The target is a RelE/ParE family toxin from a type II toxin-antitoxin system in Marinimicrobium. The site spans a helical face, with hydrophobic, acidic and basic side chains, and a neighbouring strand. The binder is a 72-residue minibinder that meets it with two helices.

Target sequence: MSSKNVKAVRITPRAKNDLRDIWQYGAETWGEDQADTYFNTLFEAMEGLALEPGKGRTRPELLSQCSSYICGTHIIYYRERSNAVEILGVLHQRMDALSQLVKP

Starting design: ERERRRENAELFAEIMANYFKRQVRRIRRRARNGEEGNPREALAELVRVARRYSRRFGLDRRVAREYVREMQ

This is the structural model for those sequences.
């Protein structure tokens, strides 16, 4: 049986850089084991958004169809598409999403 | 633009590959140290996760084969 009704996760270039930076900071601060544990939490969260895109908080003030989902000390910003959930960024909860995601 | 997208795809694939390589090393190290658990079951589960993530996140099949082979 295939998972035909499950959306893919598409990670934007910005979000890929965010993930790299998150891992690097975690590895330098707490070591690779803890950084990888946190990475797993982020990966599972993104997969969960593909399964349930509506469980985040809508954020229309940022971008059309944008939603956010809190994961650890970060917030995953994403947008639902017809065949994918698009991860727009993964920002620390203290960062300003408007300046980071809308004003490039 | 095409070069930027290719570089970005390679970056994430490398991030994922390194992540899974570290998990394999961790499982094997814990087994050598006599830690509780079944390392064969842990590796089998890791392979399932790696294949799932490859499909979900659109990773290159060559990268997926590499870390699946390392999990044998």
């Amino acid at each position: 049986m295939s998972s035909k009704n499950v959306k893919a996760v598409r990670i934007t270039p910005r979000a890929k850089n965010d993930l790299r930076d998150i891992w690097q900071y975690g590895a330098e601060t707490w070591g690779e084991d803890q950084a990888d544990t946190y990475f797993n939490t982020l990966f599972e969260a993104m997969e969960g958004l593909a399964l349930e895109p509506g469980k985040g908080r809508t954020r229309p003030e940022l971008l059309s169809q944008c939603s956010s989902y809190i994961c650890g000390t970060h917030i995953i910003y994403y947008r639902e598409r017809s065949n994918a959930v698009e991860i727009l960024g993964v920002l620390h909860q203290r960062m300003d999403a408007l300046s980071q995601l809308v004003k490039p | 633009e095409r070069e930027r997208r290719r570089e970005n795809a390679e970056l994430f694939a490398e991030i994922m590959a390194n992540y899974f390589k570290r998990q394999v090393r961790r499982i094997r190290r814990r087994a050598r140290n006599g830690e509780e658990g079944n390392p064969r079951e842990a590796l089998a589960e890791l392979v399932r996760v790696a294949r799932r993530y490859s499909r979900r996140f659109g990773l290159d099949r060559r990268v997926a084969r590499e870390y699946v082979r390392e999990m044998q």

All structures and binding outcomes here come from computation, not experiment. Each trial makes one swap in the current lead, initially the starting design, and is judged against it.

## Trial 1

Problem: What does F57Y do to predicted binding from the binder's second helix?

Solution: Predicted binding is weaker. Phe57 rests against the target's Val9, Ile11 and Met46. Tyrosine keeps Ile11 and reaches Phe43 but loses the other two, and the binder's Arg52 and Arg56 also lose some packing. The added hydroxyl probably fits poorly in this hydrophobic patch.

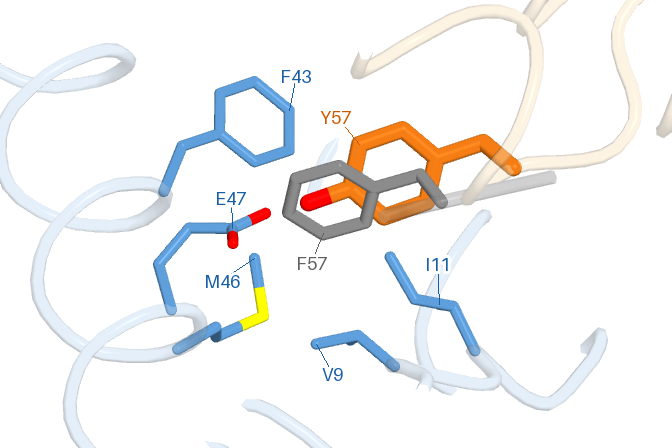
F57Y near the target's Val9, Ile11 and Met46, with the old side chain gray, the new one orange and target residues blue. In every panel, a dashed line is a polar contact in that particular model; the discussion ignores those that don't recur across predictions.

## Trial 2

Problem: How does F57L, which puts an aliphatic side chain there, compare?

Solution: It scores far below the current lead, and the binder can no longer be placed reliably. Leucine is hydrophobic but may be too small to span the target's Val9, Ile11 and Met46. Together, the two swaps suggest a need for a full, nonpolar ring, so Phe57 stays.

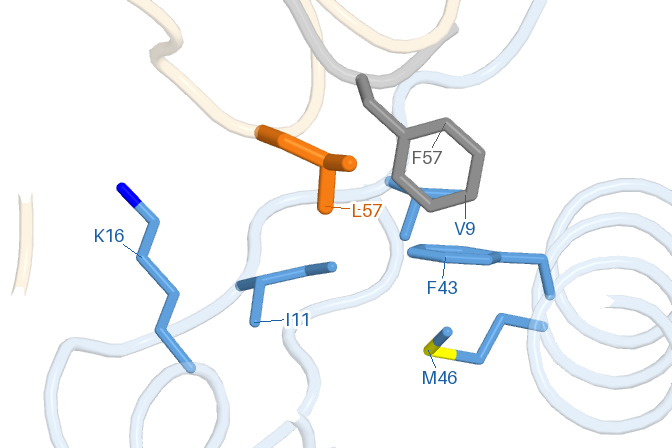
F57L with the target's Val9, Ile11, Phe43 and Met46.

## Trial 3

Problem: What follows from G58E, in the loop after the second helix?

Solution: Predicted binding is stronger, and this design becomes the current lead. Glycine makes no consistent contact, whereas glutamate lies against the target's Ala8 and forms a salt bridge with Arg10. The gain plausibly comes from extending the interface along the strand with a complementary charge.

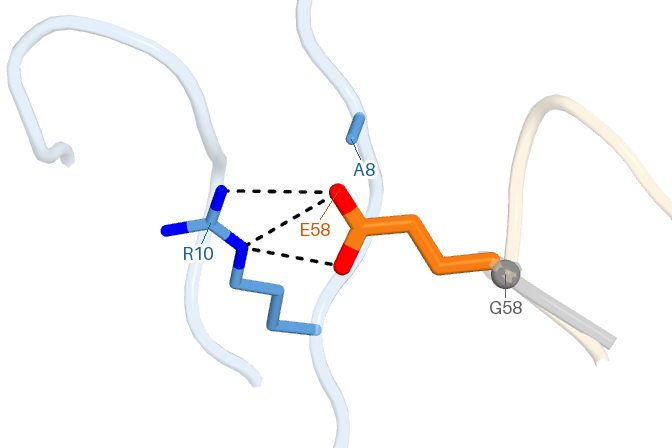
G58E beside the target's Ala8 and Arg10.

## Trial 4

Problem: How does R40A, in the second helix, affect the prediction?

Solution: The design scores about level with the current lead, and the swap is not kept. Neither arginine nor alanine engages the target consistently, which probably explains why the charge is dispensable.

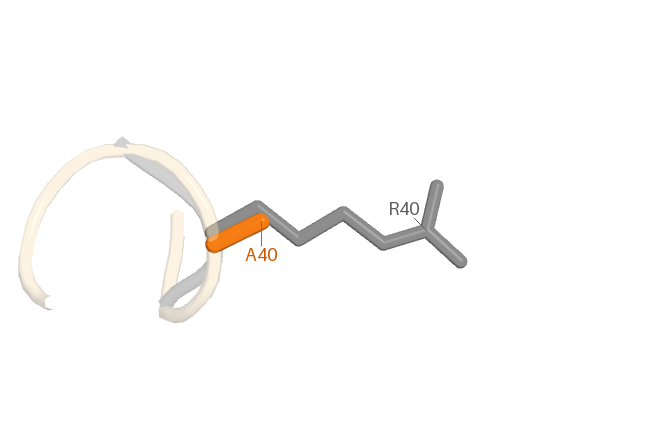
R40A, with no target residue near enough to draw.

## Trial 5

Problem: What happens with Y19E, in the first helix?

Solution: The design is predicted to bind far worse, and its placement is uncertain. Tyr19 lies against the target's Asp36, Phe39 and Phe43 and hydrogen bonds to Asn40. Glutamate gives up the ring and would bring a negative charge near Asp36, both likely costs.

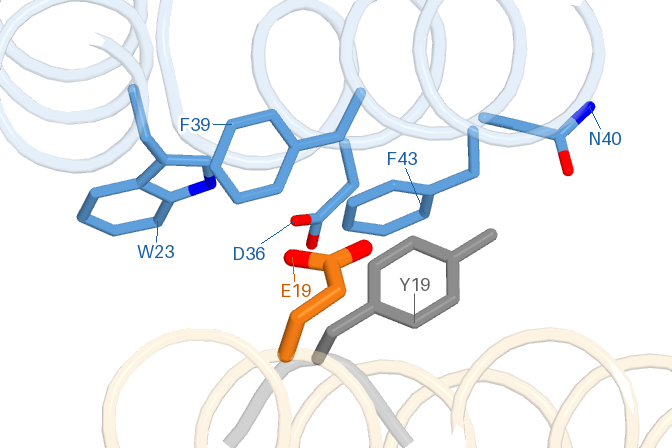
Y19E overlaid on the earlier design's pose, with the target's Asp36, Phe39, Asn40 and Phe43.

## Trial 6

Problem: Does the shorter acid of Y19D behave differently?

Solution: No, it also scores far below the current lead, without a dependable model of the complex. Like glutamate, aspartate is ill suited to covering the target's Phe39 and Phe43. Tyr19 stays, though these swaps cannot separate losing a ring from adding a charge.

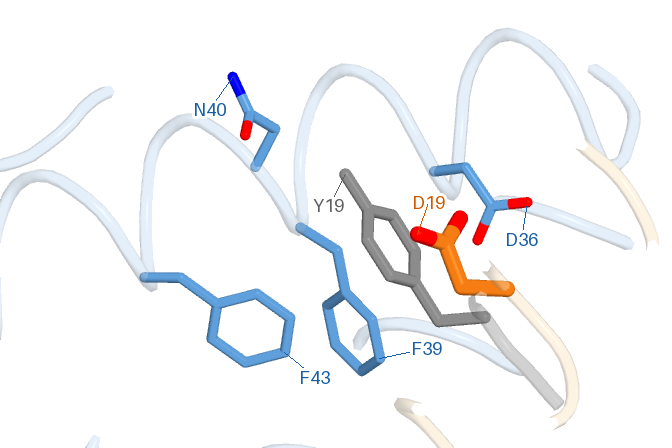
Y19D overlaid on the earlier design's pose, near the target's Asp36, Phe39, Asn40 and Phe43.

## Trial 7

Problem: What is the effect of R52E, a charge reversal in the second helix?

Solution: Predicted binding is far weaker. Arg52 forms a salt bridge with the target's Glu47, while glutamate finds no lasting partner and is probably repelled. The binder also moves: its Ile15 and Met16 gain contacts, but its Phe12 leaves the target's Ile11 and Phe43.

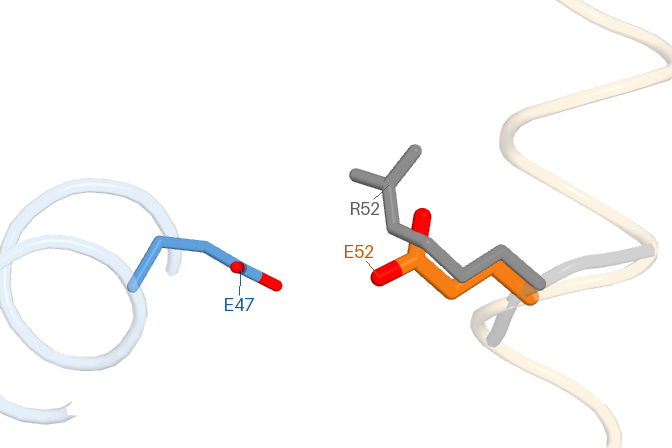
R52E near the target's Glu47, with the old binder overlaid on the new pose.

## Trial 8

Problem: How does M16F, in the first helix, fare?

Solution: It scores below the current lead. Methionine and phenylalanine both touch the target's Phe43, but the binder's Phe12 now loses its own contact with that residue. The bulkier ring may crowd its neighbour out.

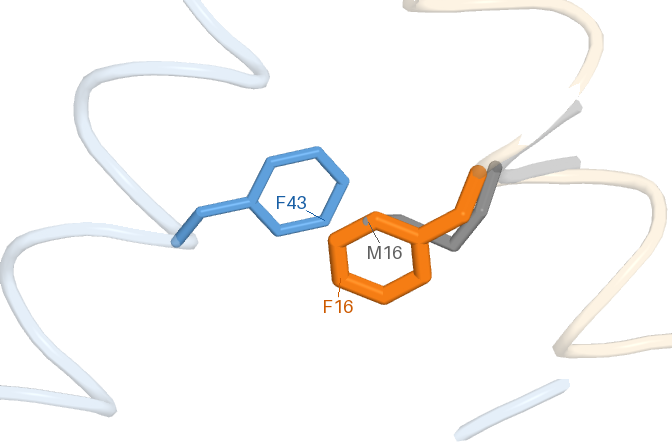
M16F beside the target's Phe43.

## Trial 9

Problem: What does R56F, in the second helix, change?

Solution: The design is predicted to bind worse. Arg56 runs along the target's Val6, Ala8 and Val9, hydrogen bonds to the backbone of Lys7 and Val9, and forms a salt bridge with Glu47. Phenylalanine touches Val9, Ile11, Phe43, Met46 and Glu47 but makes none of those polar bonds. The binder repositions, and its Phe12 loses Ile11 and Phe43. The new hydrophobic contacts apparently cannot repay these losses.

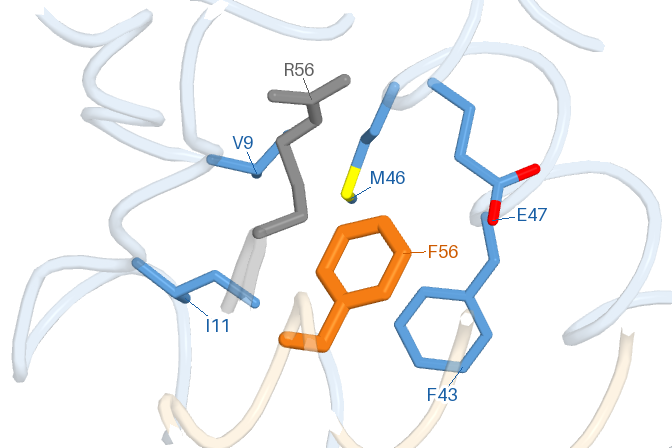
R56F with the target's Val9, Ile11, Phe43, Met46 and Glu47, the old binder overlaid on the new pose.

## Trial 10

Problem: What comes of I15V, which removes one carbon from a first-helix side chain?

Solution: Predicted binding is weaker. Ile15 touches both Arg20 and Phe39 of the target, while valine reaches only Phe39. The extra length seems to matter for meeting the arginine, whose side chain offers a nonpolar stretch as well as a charge.

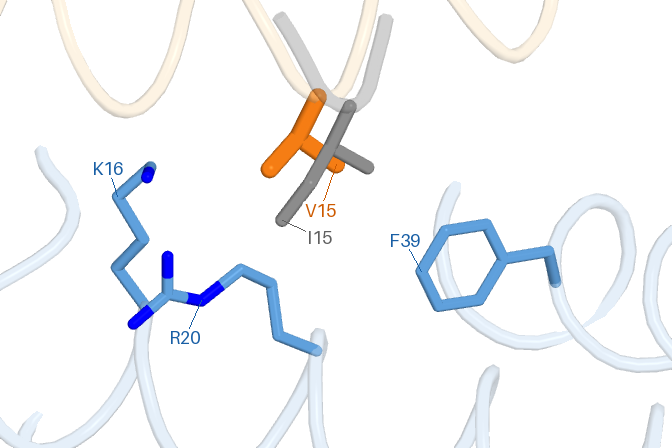
I15V with the target's Lys16, Arg20 and Phe39.

## Trial 11

Problem: How does the design respond to R22Y, in the first helix?

Solution: It scores far below the current lead, and the model settles on no trustworthy arrangement. Arg22 lies against the target's Trp23 and Glu32 and forms a salt bridge with Asp36. Tyrosine could in principle pack beside tryptophan, but it lacks the positive charge that this acidic region probably needs.

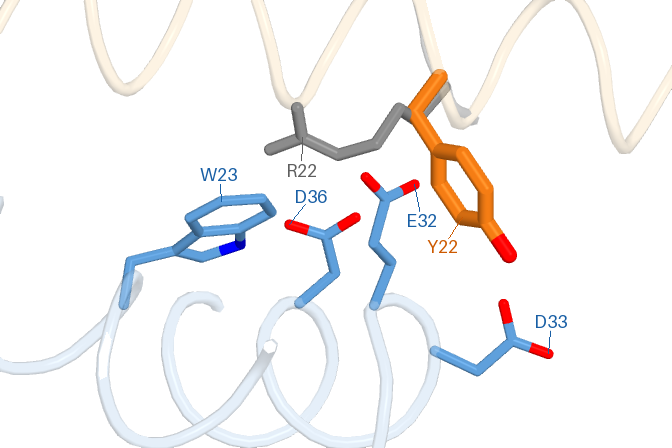
R22Y overlaid on the earlier design's pose, near the target's Trp23, Glu32, Asp33 and Asp36.

## Trial 12

Problem: What does E58Y do at the loop position?

Solution: The design is predicted to bind worse, so Glu58 stays. Tyrosine still touches the target's Ala8 but loses the salt bridge with Arg10, and the binder's Leu11 slips off the target's Lys16. Since neither glycine nor tyrosine matches glutamate, the charge pair is the likely source of its advantage.

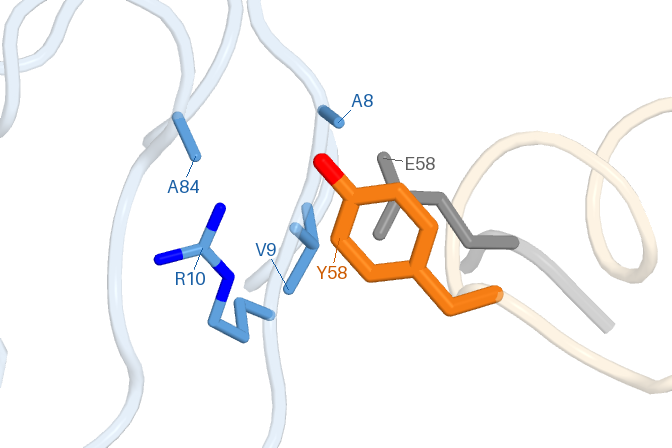
E58Y beside the target's Ala8, Val9 and Arg10.

## Trial 13

Problem: What is the result of R52N, which places a neutral polar group in the second helix?

Solution: Predicted binding is far weaker. Asparagine touches the target's Val9 and hydrogen bonds to Glu47, but arginine's salt bridge is gone. The binder shifts, gaining some first-helix contacts while its Arg26 and Arg56 lose packing against the target's Asp33 and Glu47, respectively. A hydrogen bond seems a poor substitute for a long, positive side chain here.

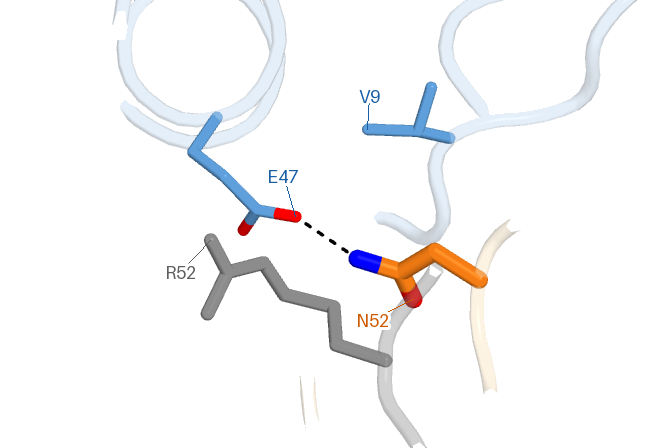
R52N near the target's Val9 and Glu47, with the old binder overlaid on the new pose.

## Trial 14

Problem: Where does R26L, in the first helix, leave the design?

Solution: It scores far below the current lead. Arg26 forms salt bridges with the target's Asp33 and Asp36 and hydrogen bonds to the backbone of Glu32. Leucine keeps none of these, and the binder's Tyr19 and Leu11 each lose a contact too. This acidic cluster probably has little to offer a nonpolar side chain.

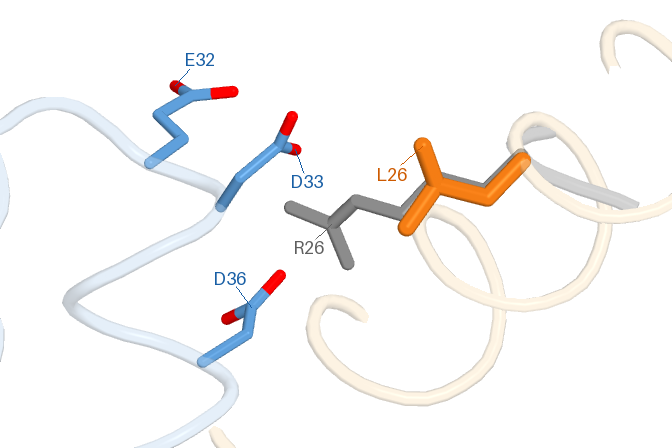
R26L with the target's Glu32, Asp33 and Asp36.

## Trial 15

Problem: How does a hydrophobic side chain fare in the second helix with R52L?

Solution: The design is predicted to bind worse, though the drop is smaller than with glutamate or asparagine. Leucine only grazes the target's Glu47. All three replacements lose that salt bridge, which suggests that arginine's charge matters. Leucine may cost less because it suits a helix and adds no negative charge.

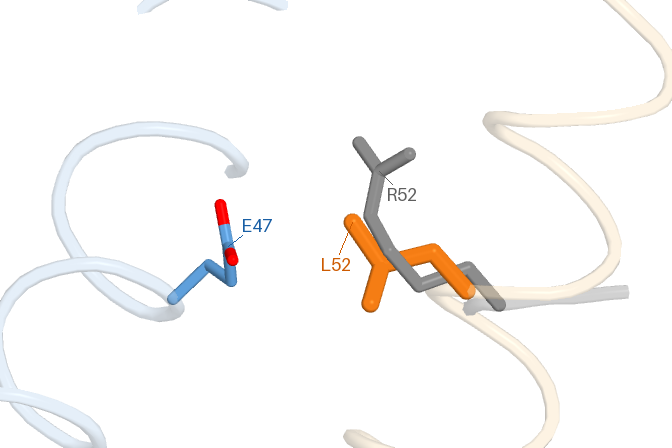
R52L beside the target's Glu47.

## Trial 16

Problem: What does M16L do in the first helix?

Solution: It scores above the current lead and takes its place, carrying G58E forward. Leucine touches the target's Phe43 just as methionine does, so the contacts do not explain the gain. It may fit with less flexibility than methionine and less bulk than phenylalanine.

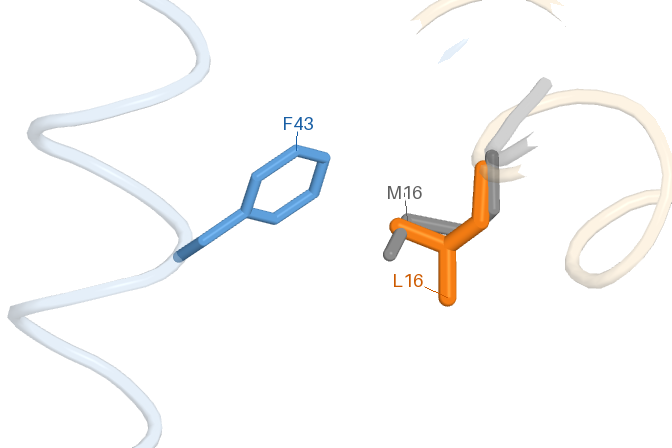
M16L beside the target's Phe43.

## Trial 17

Problem: What is the effect of L11E, early in the first helix?

Solution: Predicted binding is stronger, and the swap joins the current lead. Leu11 touches the target's Lys16 and Asn17; glutamate gives up Asn17 but stays against Lys16 and adds a salt bridge to it. The binder's Asn8 gains hydrogen bonds to that lysine and the Ile11 backbone, and its Tyr19 packs against Asn40, although its Phe12 leaves the lysine. Matching the lysine's charge probably drives the gain.

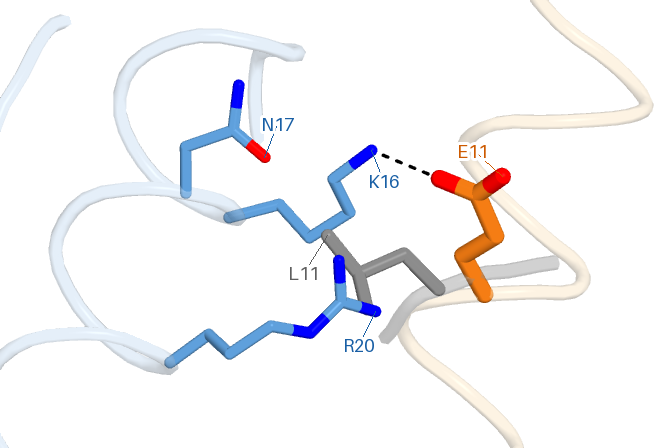
L11E with the target's Lys16, Asn17 and Arg20.

## What the target wants

The best design overall carries G58E+M16L+L11E. It is predicted to bind far better than the starting design, and its interface is modelled with confidence.

Final design: ERERRRENAEEFAEILANYFKRQVRRIRRRARNGEEGNPREALAELVRVARRYSRRFELDRRVAREYVREMQ

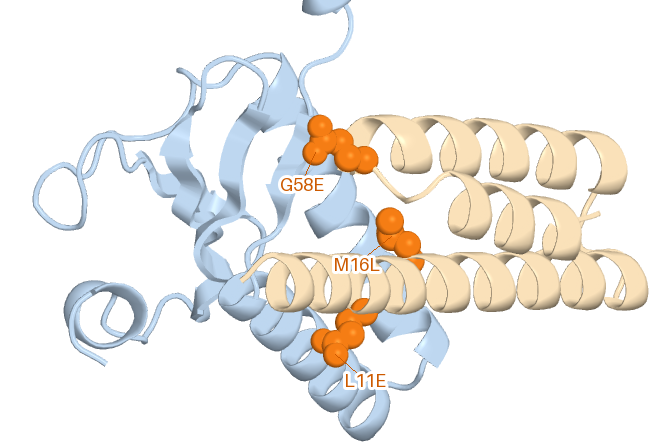
The final complex, with the target pale blue, the binder pale orange and side chains that differ from the start as orange spheres.

The predictions favor a closely fitted hydrophobic centre. The binder's Tyr19 covers the target's Phe39 and Phe43 while hydrogen bonding to Asn40, Phe57 meets Val9 and Ile11, Ile15 spans Arg20 and Phe39, and Leu16 sits against Phe43. The binder's Phe12 and Tyr53 also touch Phe43, though neither is tested by a swap.

Around that centre, the predictions favor complementary charges. Arginines at binder positions 22 and 26 serve the acidic patch around the target's Asp36, and those at 52 and 56 pair with Glu47, with Arg56 also bonding to the strand's backbone. Glutamates at binder positions 11 and 58 meet the target's Lys16 and Arg10.

The models argue against replacing those four arginines, putting an acid at binder position 19, shortening Ile15, placing a bulky ring at 16, or exchanging Phe57 for tyrosine or leucine.